# Mutating a minibinder against Deinococcales DinB

The target was the damage-inducible protein DinB from Deinococcales, possibly a single domain of it, and the binder was a 68-residue helical miniprotein.

Target sequence: MTNAVESSAQTLPSSTELLAHWEGHRRLTRRTIERFPTDALFTFTPAPPMRPFGTMMLEVLGMVQPTLHGLLHGVWERSLQDFSAVETKEALLAAWDETGSWLQAQWAVLPAQRLADVESVYGMPRQTNVHVVLYLLDNEVHHRAQGFVYLRLLGIEPPAFYER

Starting binder: SEDDERLAELEARFYALYNEIKARGTATEAEKDELFDLYMQIVAIAGPDHLDPKLTLEVLAIVFFDQN

Folding the sequences together gives this model.
């Protein structure tokens, strides 16, 4: 008789709750992308060596596939995707949405145990694999906050920071 | 040992590339590929605790998470 109590008295976000949290952030990031003028998204920077916001978003987007590949298969590699042709707001939003749908599909078949497994992800000291997802979220939030500053410099009100 | 000699060669190439990238402040995609490959081979031989933790984070930031 396997006891469900082995899940312990401590509350952790479930796999489903973690994805929902990530998707909420991805919705706010998407709204942030939408707020950028088309002619500024891949061109405006406030100062060297800062990148345009669109370029930051390609980095954020590009981490999804290799992270899910690693979670599903235990192989921690750089992305094989090539986003060099994504040069417009419309292309970025399309890639963002396609990746979101793909993420949801892959997450649906990801065993929850994979998040609790302990590995040397990208050669880092061993931690539970959930930390790589948290790092992706951290990076997305970091760059989205830069995007909020960029929008203010362009005279545009960013989305409310608490929206999901 | 053979592992010691290979590690020394890998580290020499790794630090040379890392220092060039740091001096320039940018990395090409080919440089990111090479840096990551060297880094992962070093970790495979010497373990994940071999490199200074700050350096490990800087390498992963160069490869995956451009700081700018």
């Amino acid at each position: 008789m396997t006891n469900a109590v082995e899940s312990s008295a401590q509350t952790l976000p479930s796999s489903t709750e973690l994805l929902a949290h990530w998707e909420g952030h991805r919705r706010l990031t998407r709204r942030t992308i939408e707020r950028f003028p088309t002619d500024a998204l891949f061109t405006f920077t406030p100062a060297p060596p800062m990148r345009p916001f669109g370029t930051m978003m390609l980095e954020v987007l590009g981490m999804v596939q290799p992270t899910l590949h690693g979670l599903l298969h235990g192989v921690w590699e750089r992305s094989l995707q090539d986003f060099s042709a994504v040069e417009t707001k419309e292309a970025l939003l399309a890639a963002w949405d396609e990746t979101g749908s793909w993420l949801q599909a892959q997450w649906a078949v990801l065993p929850a145990q994979r998040l609790a497994d302990v590995e040397s992800v990208y050669g880092m000291p061993r931690q539970t694999n959930v930390h790589v997802v948290l790092y992706l979220l951290d990076n997305e939030v970091h760059h989205r906050a830069q995007g909020f500053v960029y929008l203010r410099l362009l005279g545009i009100e960013p989305p409310a920071f608490y929206e999901r | 040992s053979e592992d010691d000699e290979r590690l020394a060669e890998l580290e020499a190439r790794f630090y040379a590339l890392y220092n060039e990238i740091k001096a320039r402040g940018t990395a090409t995609e080919a440089e990111k590929d090479e840096l990551f490959d060297l880094y992962m081979q070093i970790v495979a031989i010497a373990g994940p605790d071999h490199l200074d933790p700050k350096l490990t984070l800087e390498v992963l930031a160069i490869v995956f998470f451009d700081q700018n």

Binder helices 2 and 3 lay against two target loops. Glu29 and Asp33 formed salt bridges with target Arg78, while Phe36, Tyr39, Met40, Val43 and Leu60 covered the target's Tyr122–Met124 stretch. Binder Phe64 and Phe65 both rested on target Met63, and the tail beyond them reached target Pro49–Arg51 and Glu59.

All structures and binding changes here were computed by a predictive model, not measured. Each variant was compared with the parent sequence, meaning the best design up to that point.

## Leu57Val

Leu57Val made essentially no predicted difference and was not kept. This helix 3 leucine only grazed target Met124, so the shorter valine, which made no lasting contact, probably had little to lose.

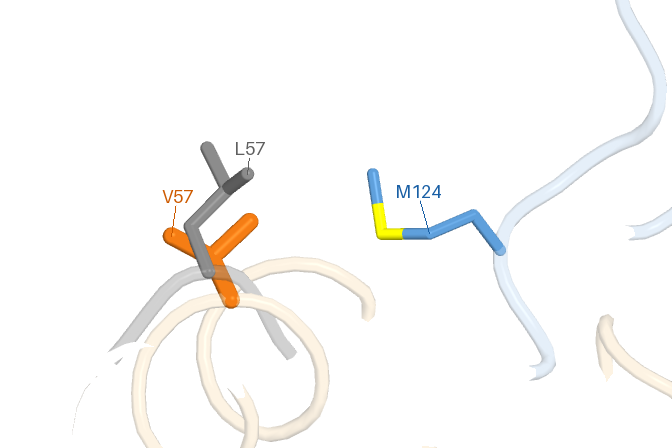
Leu57Val beside target Met124, with the old side chain gray, the new one orange and target residues blue. These views use one predicted model apiece and draw its polar contacts as dashes; the text follows the consensus of the predictions, so the two can differ.

## Leu60Met/Asp66Tyr

A large predicted loss followed Leu60Met/Asp66Tyr. Leu60 had rested against target Tyr122 and Met124, while Asp66 in the tail had paired with target Arg51. The variant could not be placed reliably, leaving either mutation a possible cause.

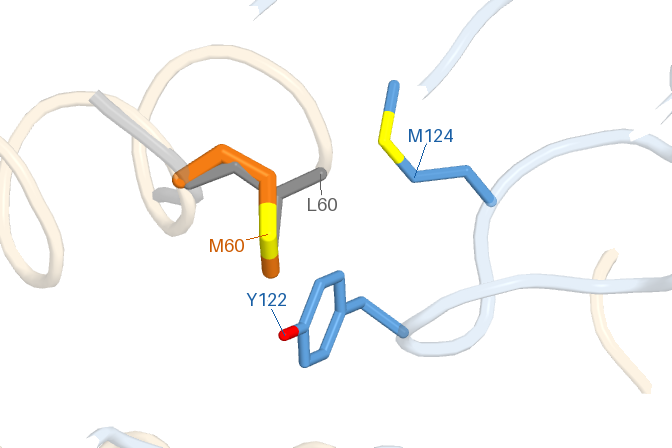
Leu60Met with target Tyr122 and Met124.

## Met40Lys/Val43Thr

Met40Lys/Val43Thr brought a large predicted loss. These helix 2 residues had covered target Tyr122 and Gly123. No dependable pose emerged, but adding a charge and a hydroxyl plausibly spoiled a nonpolar patch.

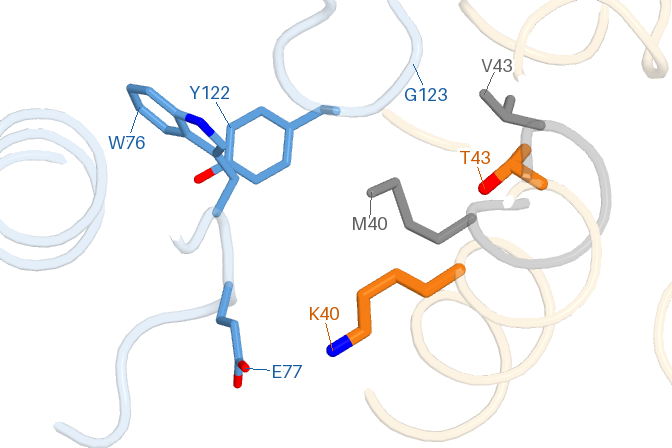
Met40Lys/Val43Thr with target Trp76, Glu77, Tyr122 and Gly123.

## Lys32Trp/Asn68Val

For Lys32Trp/Asn68Val, the predicted loss was large and the pose uncertain. Lys32 had only brushed target Arg78, whereas terminal Asn68 had lain against target Pro49 and Met50 and hydrogen-bonded with Arg51. That made Asn68Val the likelier cause, though it was not isolated.

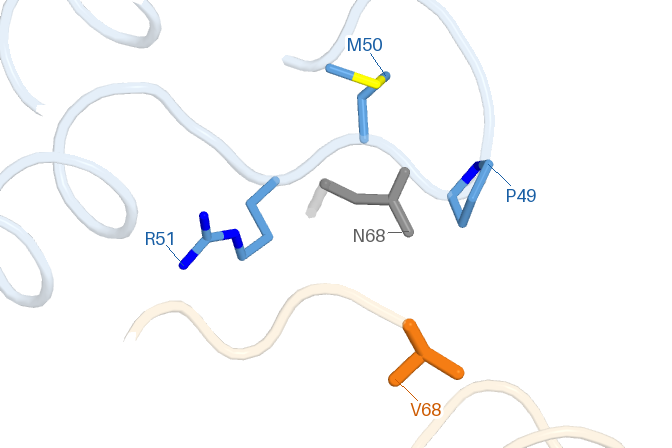
Asn68Val, overlaid on the earlier design's pose, with target Pro49, Met50 and Arg51.

## Phe64Arg

Phe64Arg gave a predicted loss. The helix 3 ring had nestled among target Met63, Arg78 and Tyr122. Arginine kept only Tyr122, and binder Phe65 also lost target Asn139. A flexible, positive side chain probably suited this site beside Arg78 poorly.

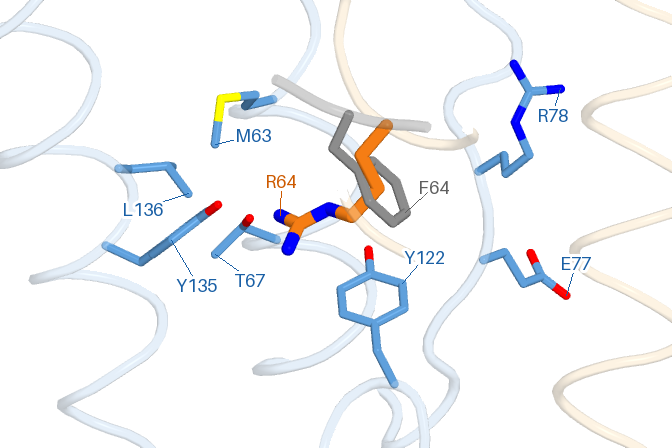
Phe64Arg amid target residues including Met63, Arg78 and Tyr122.

## Phe64Asn

With Phe64Asn came a large predicted loss and no trustworthy pose. A short polar amide presumably could not span the surface that phenylalanine had covered between target Met63, Arg78 and Tyr122.

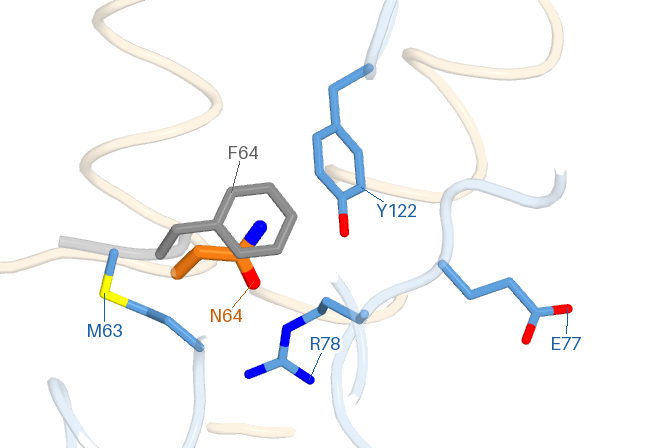
Phe64Asn with target Met63, Glu77, Arg78 and Tyr122.

## Lys32Arg

Lys32Arg resulted in a predicted loss. Both side chains merely skimmed target Arg78, and binder Val63 even added a backbone hydrogen bond to it, so the contacts did not explain the result.

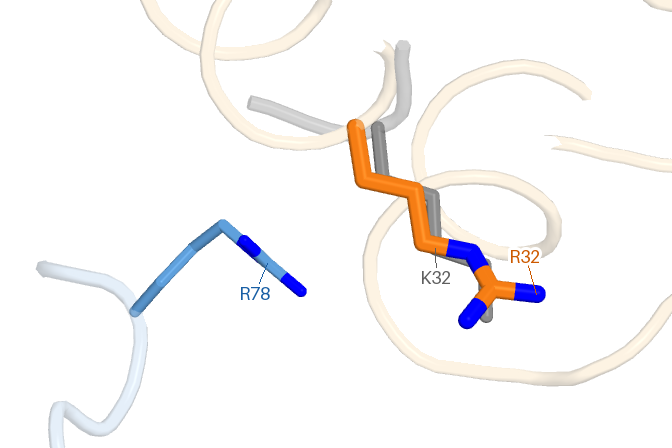
Lys32Arg beside target Arg78.

## Tyr39His/Asp66Asn

Tyr39His/Asp66Asn produced a predicted gain and became the parent sequence. His39 kept the hydrogen bond to the backbone of target Tyr122, with less packing. Asn66 gave up the salt bridge to target Arg51 but retained backbone hydrogen bonds with Arg51 and Glu59 and added one with His143.

Binder Pro48, Pro53 and Thr56 also settled against target Ser120, Pro125 and Met124, respectively. Removing a negative charge near target Glu59 may have helped, but neither mutation was tested alone.

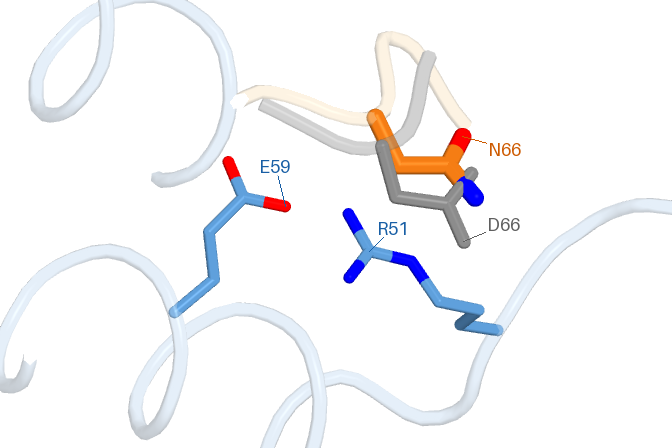
Asp66Asn with target Arg51 and Glu59.

## Leu60Ile/Phe64Trp

The outcome of Leu60Ile/Phe64Trp was a predicted loss. Ile60 kept target Tyr122 but lost Met124. Trp64 retained the old ring's partners and reached target Glu77, which binder Phe36 stopped touching. The larger ring may have crowded its neighbor, or the branched isoleucine may have fitted less well.

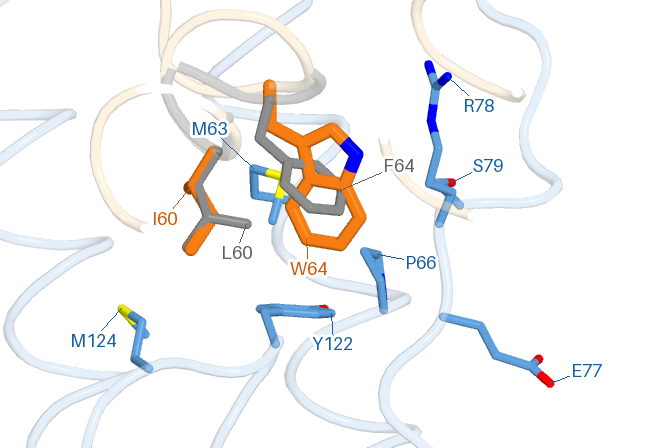
Leu60Ile/Phe64Trp amid target residues including Met63, Glu77, Arg78, Tyr122 and Met124.

## Leu57Gln

Leu57Gln yielded a predicted gain and was carried forward. Leucine, which by then lay against target Met124, gave way to an amide that hydrogen-bonded to target Tyr135. That bond, unavailable to leucine or valine, was the likely benefit.

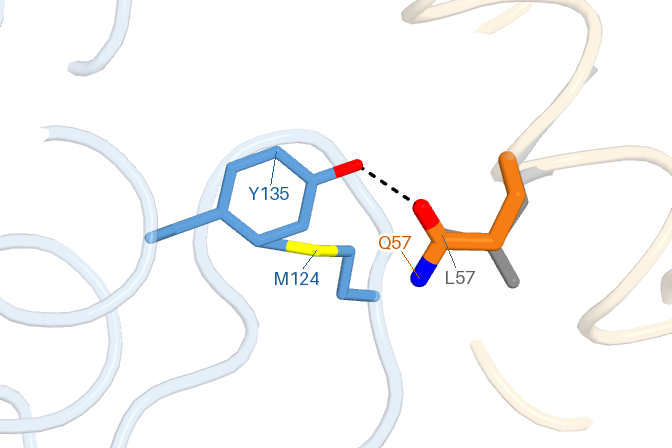
Leu57Gln with target Met124 and Tyr135.

## Pro53Glu

Predicted binding hardly moved with Pro53Glu, so the parent sequence stayed. Both residues, early in helix 3, leaned on target Pro125, suggesting that this contact did not require a proline ring.

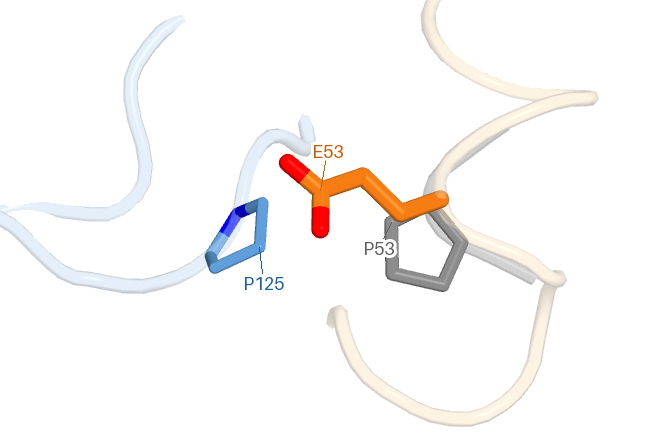
Pro53Glu beside target Pro125.

## Leu60Glu/Asn66His

Leu60Glu/Asn66His led to a predicted loss. Glu60 held target Met124 but not Tyr122, and His66 bonded with target Arg51 and Glu59 but not His143. Binder Gln57 also lost its bond to target Tyr135. Either a charge on the nonpolar patch or a bulkier tail could have been responsible.

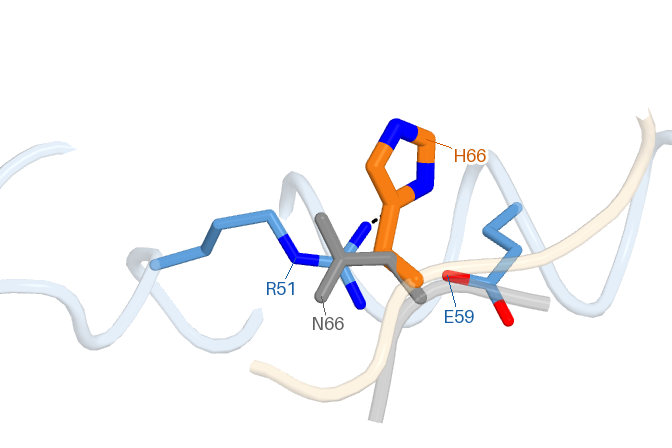
Asn66His with target Arg51 and Glu59.

## Ala23Arg/Thr56Gly

Ala23Arg/Thr56Gly was neutral in the prediction and was not adopted. Position 23, on helix 1, stayed clear of the target. Gly56 shed most of threonine's contact with target Met124, and binder Pro53 left target Pro125, suggesting a forgiving edge.

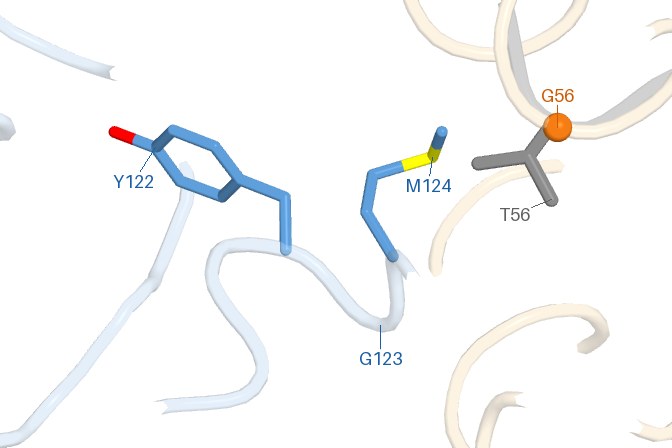
Thr56Gly with target Tyr122, Gly123 and Met124.

## Glu29Met/Asn68Asp

A large predicted loss accompanied Glu29Met/Asn68Asp. Methionine could not keep the salt bridge to target Arg78. Asp68 formed one with target Arg51 but abandoned Pro49 and Met50, and binder Gln57 lost target Tyr135. The new charge pair apparently did not offset these losses.

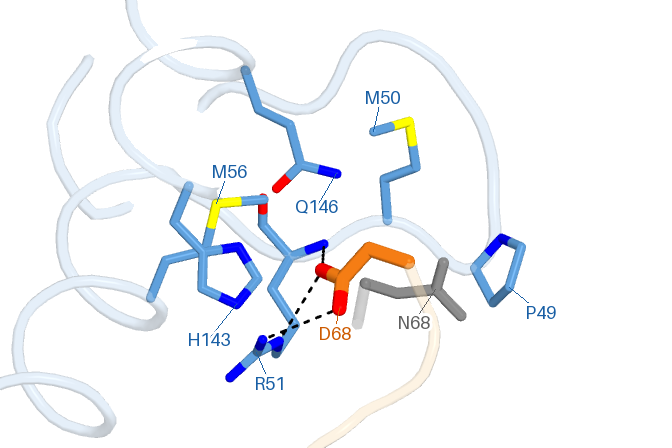
Asn68Asp amid target residues including Pro49, Met50 and Arg51.

## Phe65Leu/Asn68Asp

Phe65Leu/Asn68Asp showed a large predicted loss. Phe65 had touched target Met63, Tyr135, Leu136 and Asn139, whereas leucine reached only Glu59. Asp68 just grazed target Pro49 and Arg51, and binder Phe64 lost target Met63. The tail seemed to have been unseated, by either mutation or both.

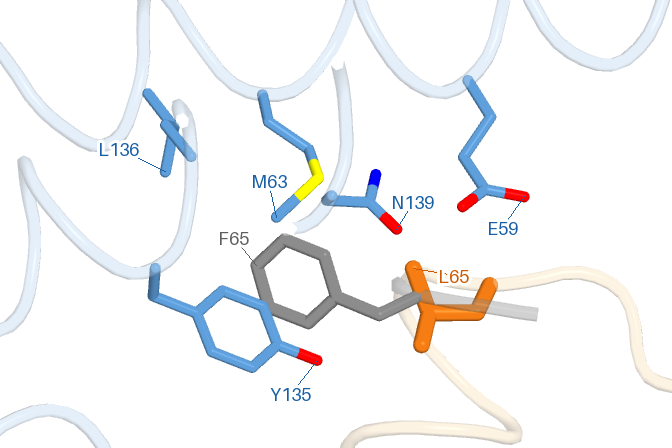
Phe65Leu with target Glu59, Met63, Tyr135, Leu136 and Asn139.

## Lys32Pro/Asn68Ala

Lys32Pro/Asn68Ala came out as a large predicted loss. Ala68 kept none of asparagine's contacts with target Pro49–Arg51. Pro32, like lysine, scarcely met target Arg78, but binder Glu29 lost its salt bridge there, perhaps because proline distorted helix 2.

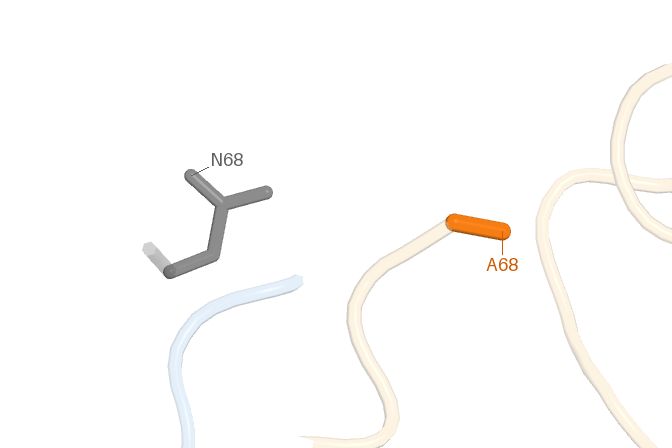
Asn68Ala, with the old binder overlaid on the new pose and no target residue near enough to draw.

## Phe36Tyr/Lys54Asp

Phe36Tyr/Lys54Asp delivered a predicted gain and became the parent sequence. Tyr36 preserved the ring's packing on target Glu77, Arg78 and Tyr122, and additionally touched Trp76 and hydrogen-bonded to its backbone. Binder Glu29 added a backbone bond with target Arg78, while His39 and Leu60 lost contacts with target Tyr122.

Position 54 made no lasting target contact before or after. The new hydroxyl was therefore the likelier contributor, although it was not tested separately.

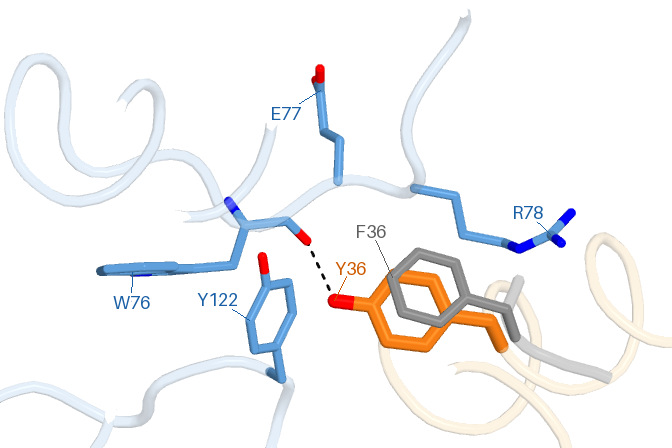
Phe36Tyr with target Trp76, Glu77, Arg78 and Tyr122.

## Phe64Ser

Phe64Ser caused a large predicted loss. Serine retained none of the ring's contacts with target Met63, Arg78 and Tyr122, and binder Tyr36 lost its packing on target Trp76 and Glu77. Phe64 thus appeared to support its neighbors as well as fill its own site.

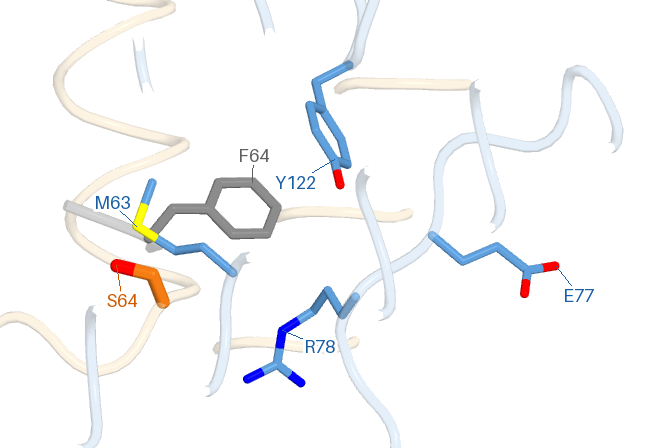
Phe64Ser with target Met63, Glu77, Arg78 and Tyr122.

## The best design and what the target favors

The best design carried Phe36Tyr/Tyr39His/Lys54Asp/Leu57Gln/Asp66Asn. It showed a large predicted gain over the start, with a confidently modelled interface.

Final binder: SEDDERLAELEARFYALYNEIKARGTATEAEKDELYDLHMQIVAIAGPDHLDPDLTQEVLAIVFFNQN

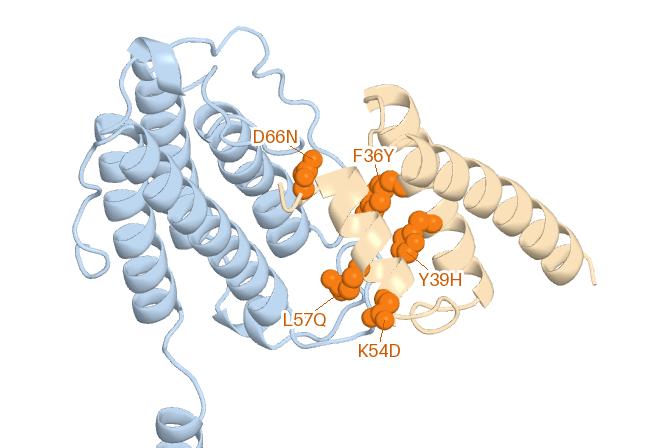
The final complex, with the target pale blue, the binder pale orange and side chains that differ from the start as orange spheres.

The predictions favored an aromatic core. Binder Phe64, among target Met63, Arg78 and Tyr122, had the clearest support: arginine there was a predicted loss, and small polar residues were large ones. Phe65 covered target Met63, Tyr135, Leu136 and Asn139, while Tyr36 combined packing with a bond to the target Trp76 backbone.

Around that core, the preferred design kept acidic Glu29 and Asp33 facing target Arg78, and nonpolar Met40, Val43 and Leu60 over target Tyr122–Met124. Neutral amides suited the remaining sites: Gln57 at target Tyr135, Asn66 by target Arg51, Glu59 and His143, and Asn68 against target Pro49–Arg51. Binder positions 23, 53 and 56 appeared tolerant.

The predictions argued against shrinking the aromatic rings, adding charge to the nonpolar patch, or replacing Lys32 or Asn68. Every variant that changed Asn68 gave a large predicted loss, though each carried a second mutation. Apart from the single changes at Phe64 and Lys32, these cautions rested on paired mutations and were correspondingly less certain.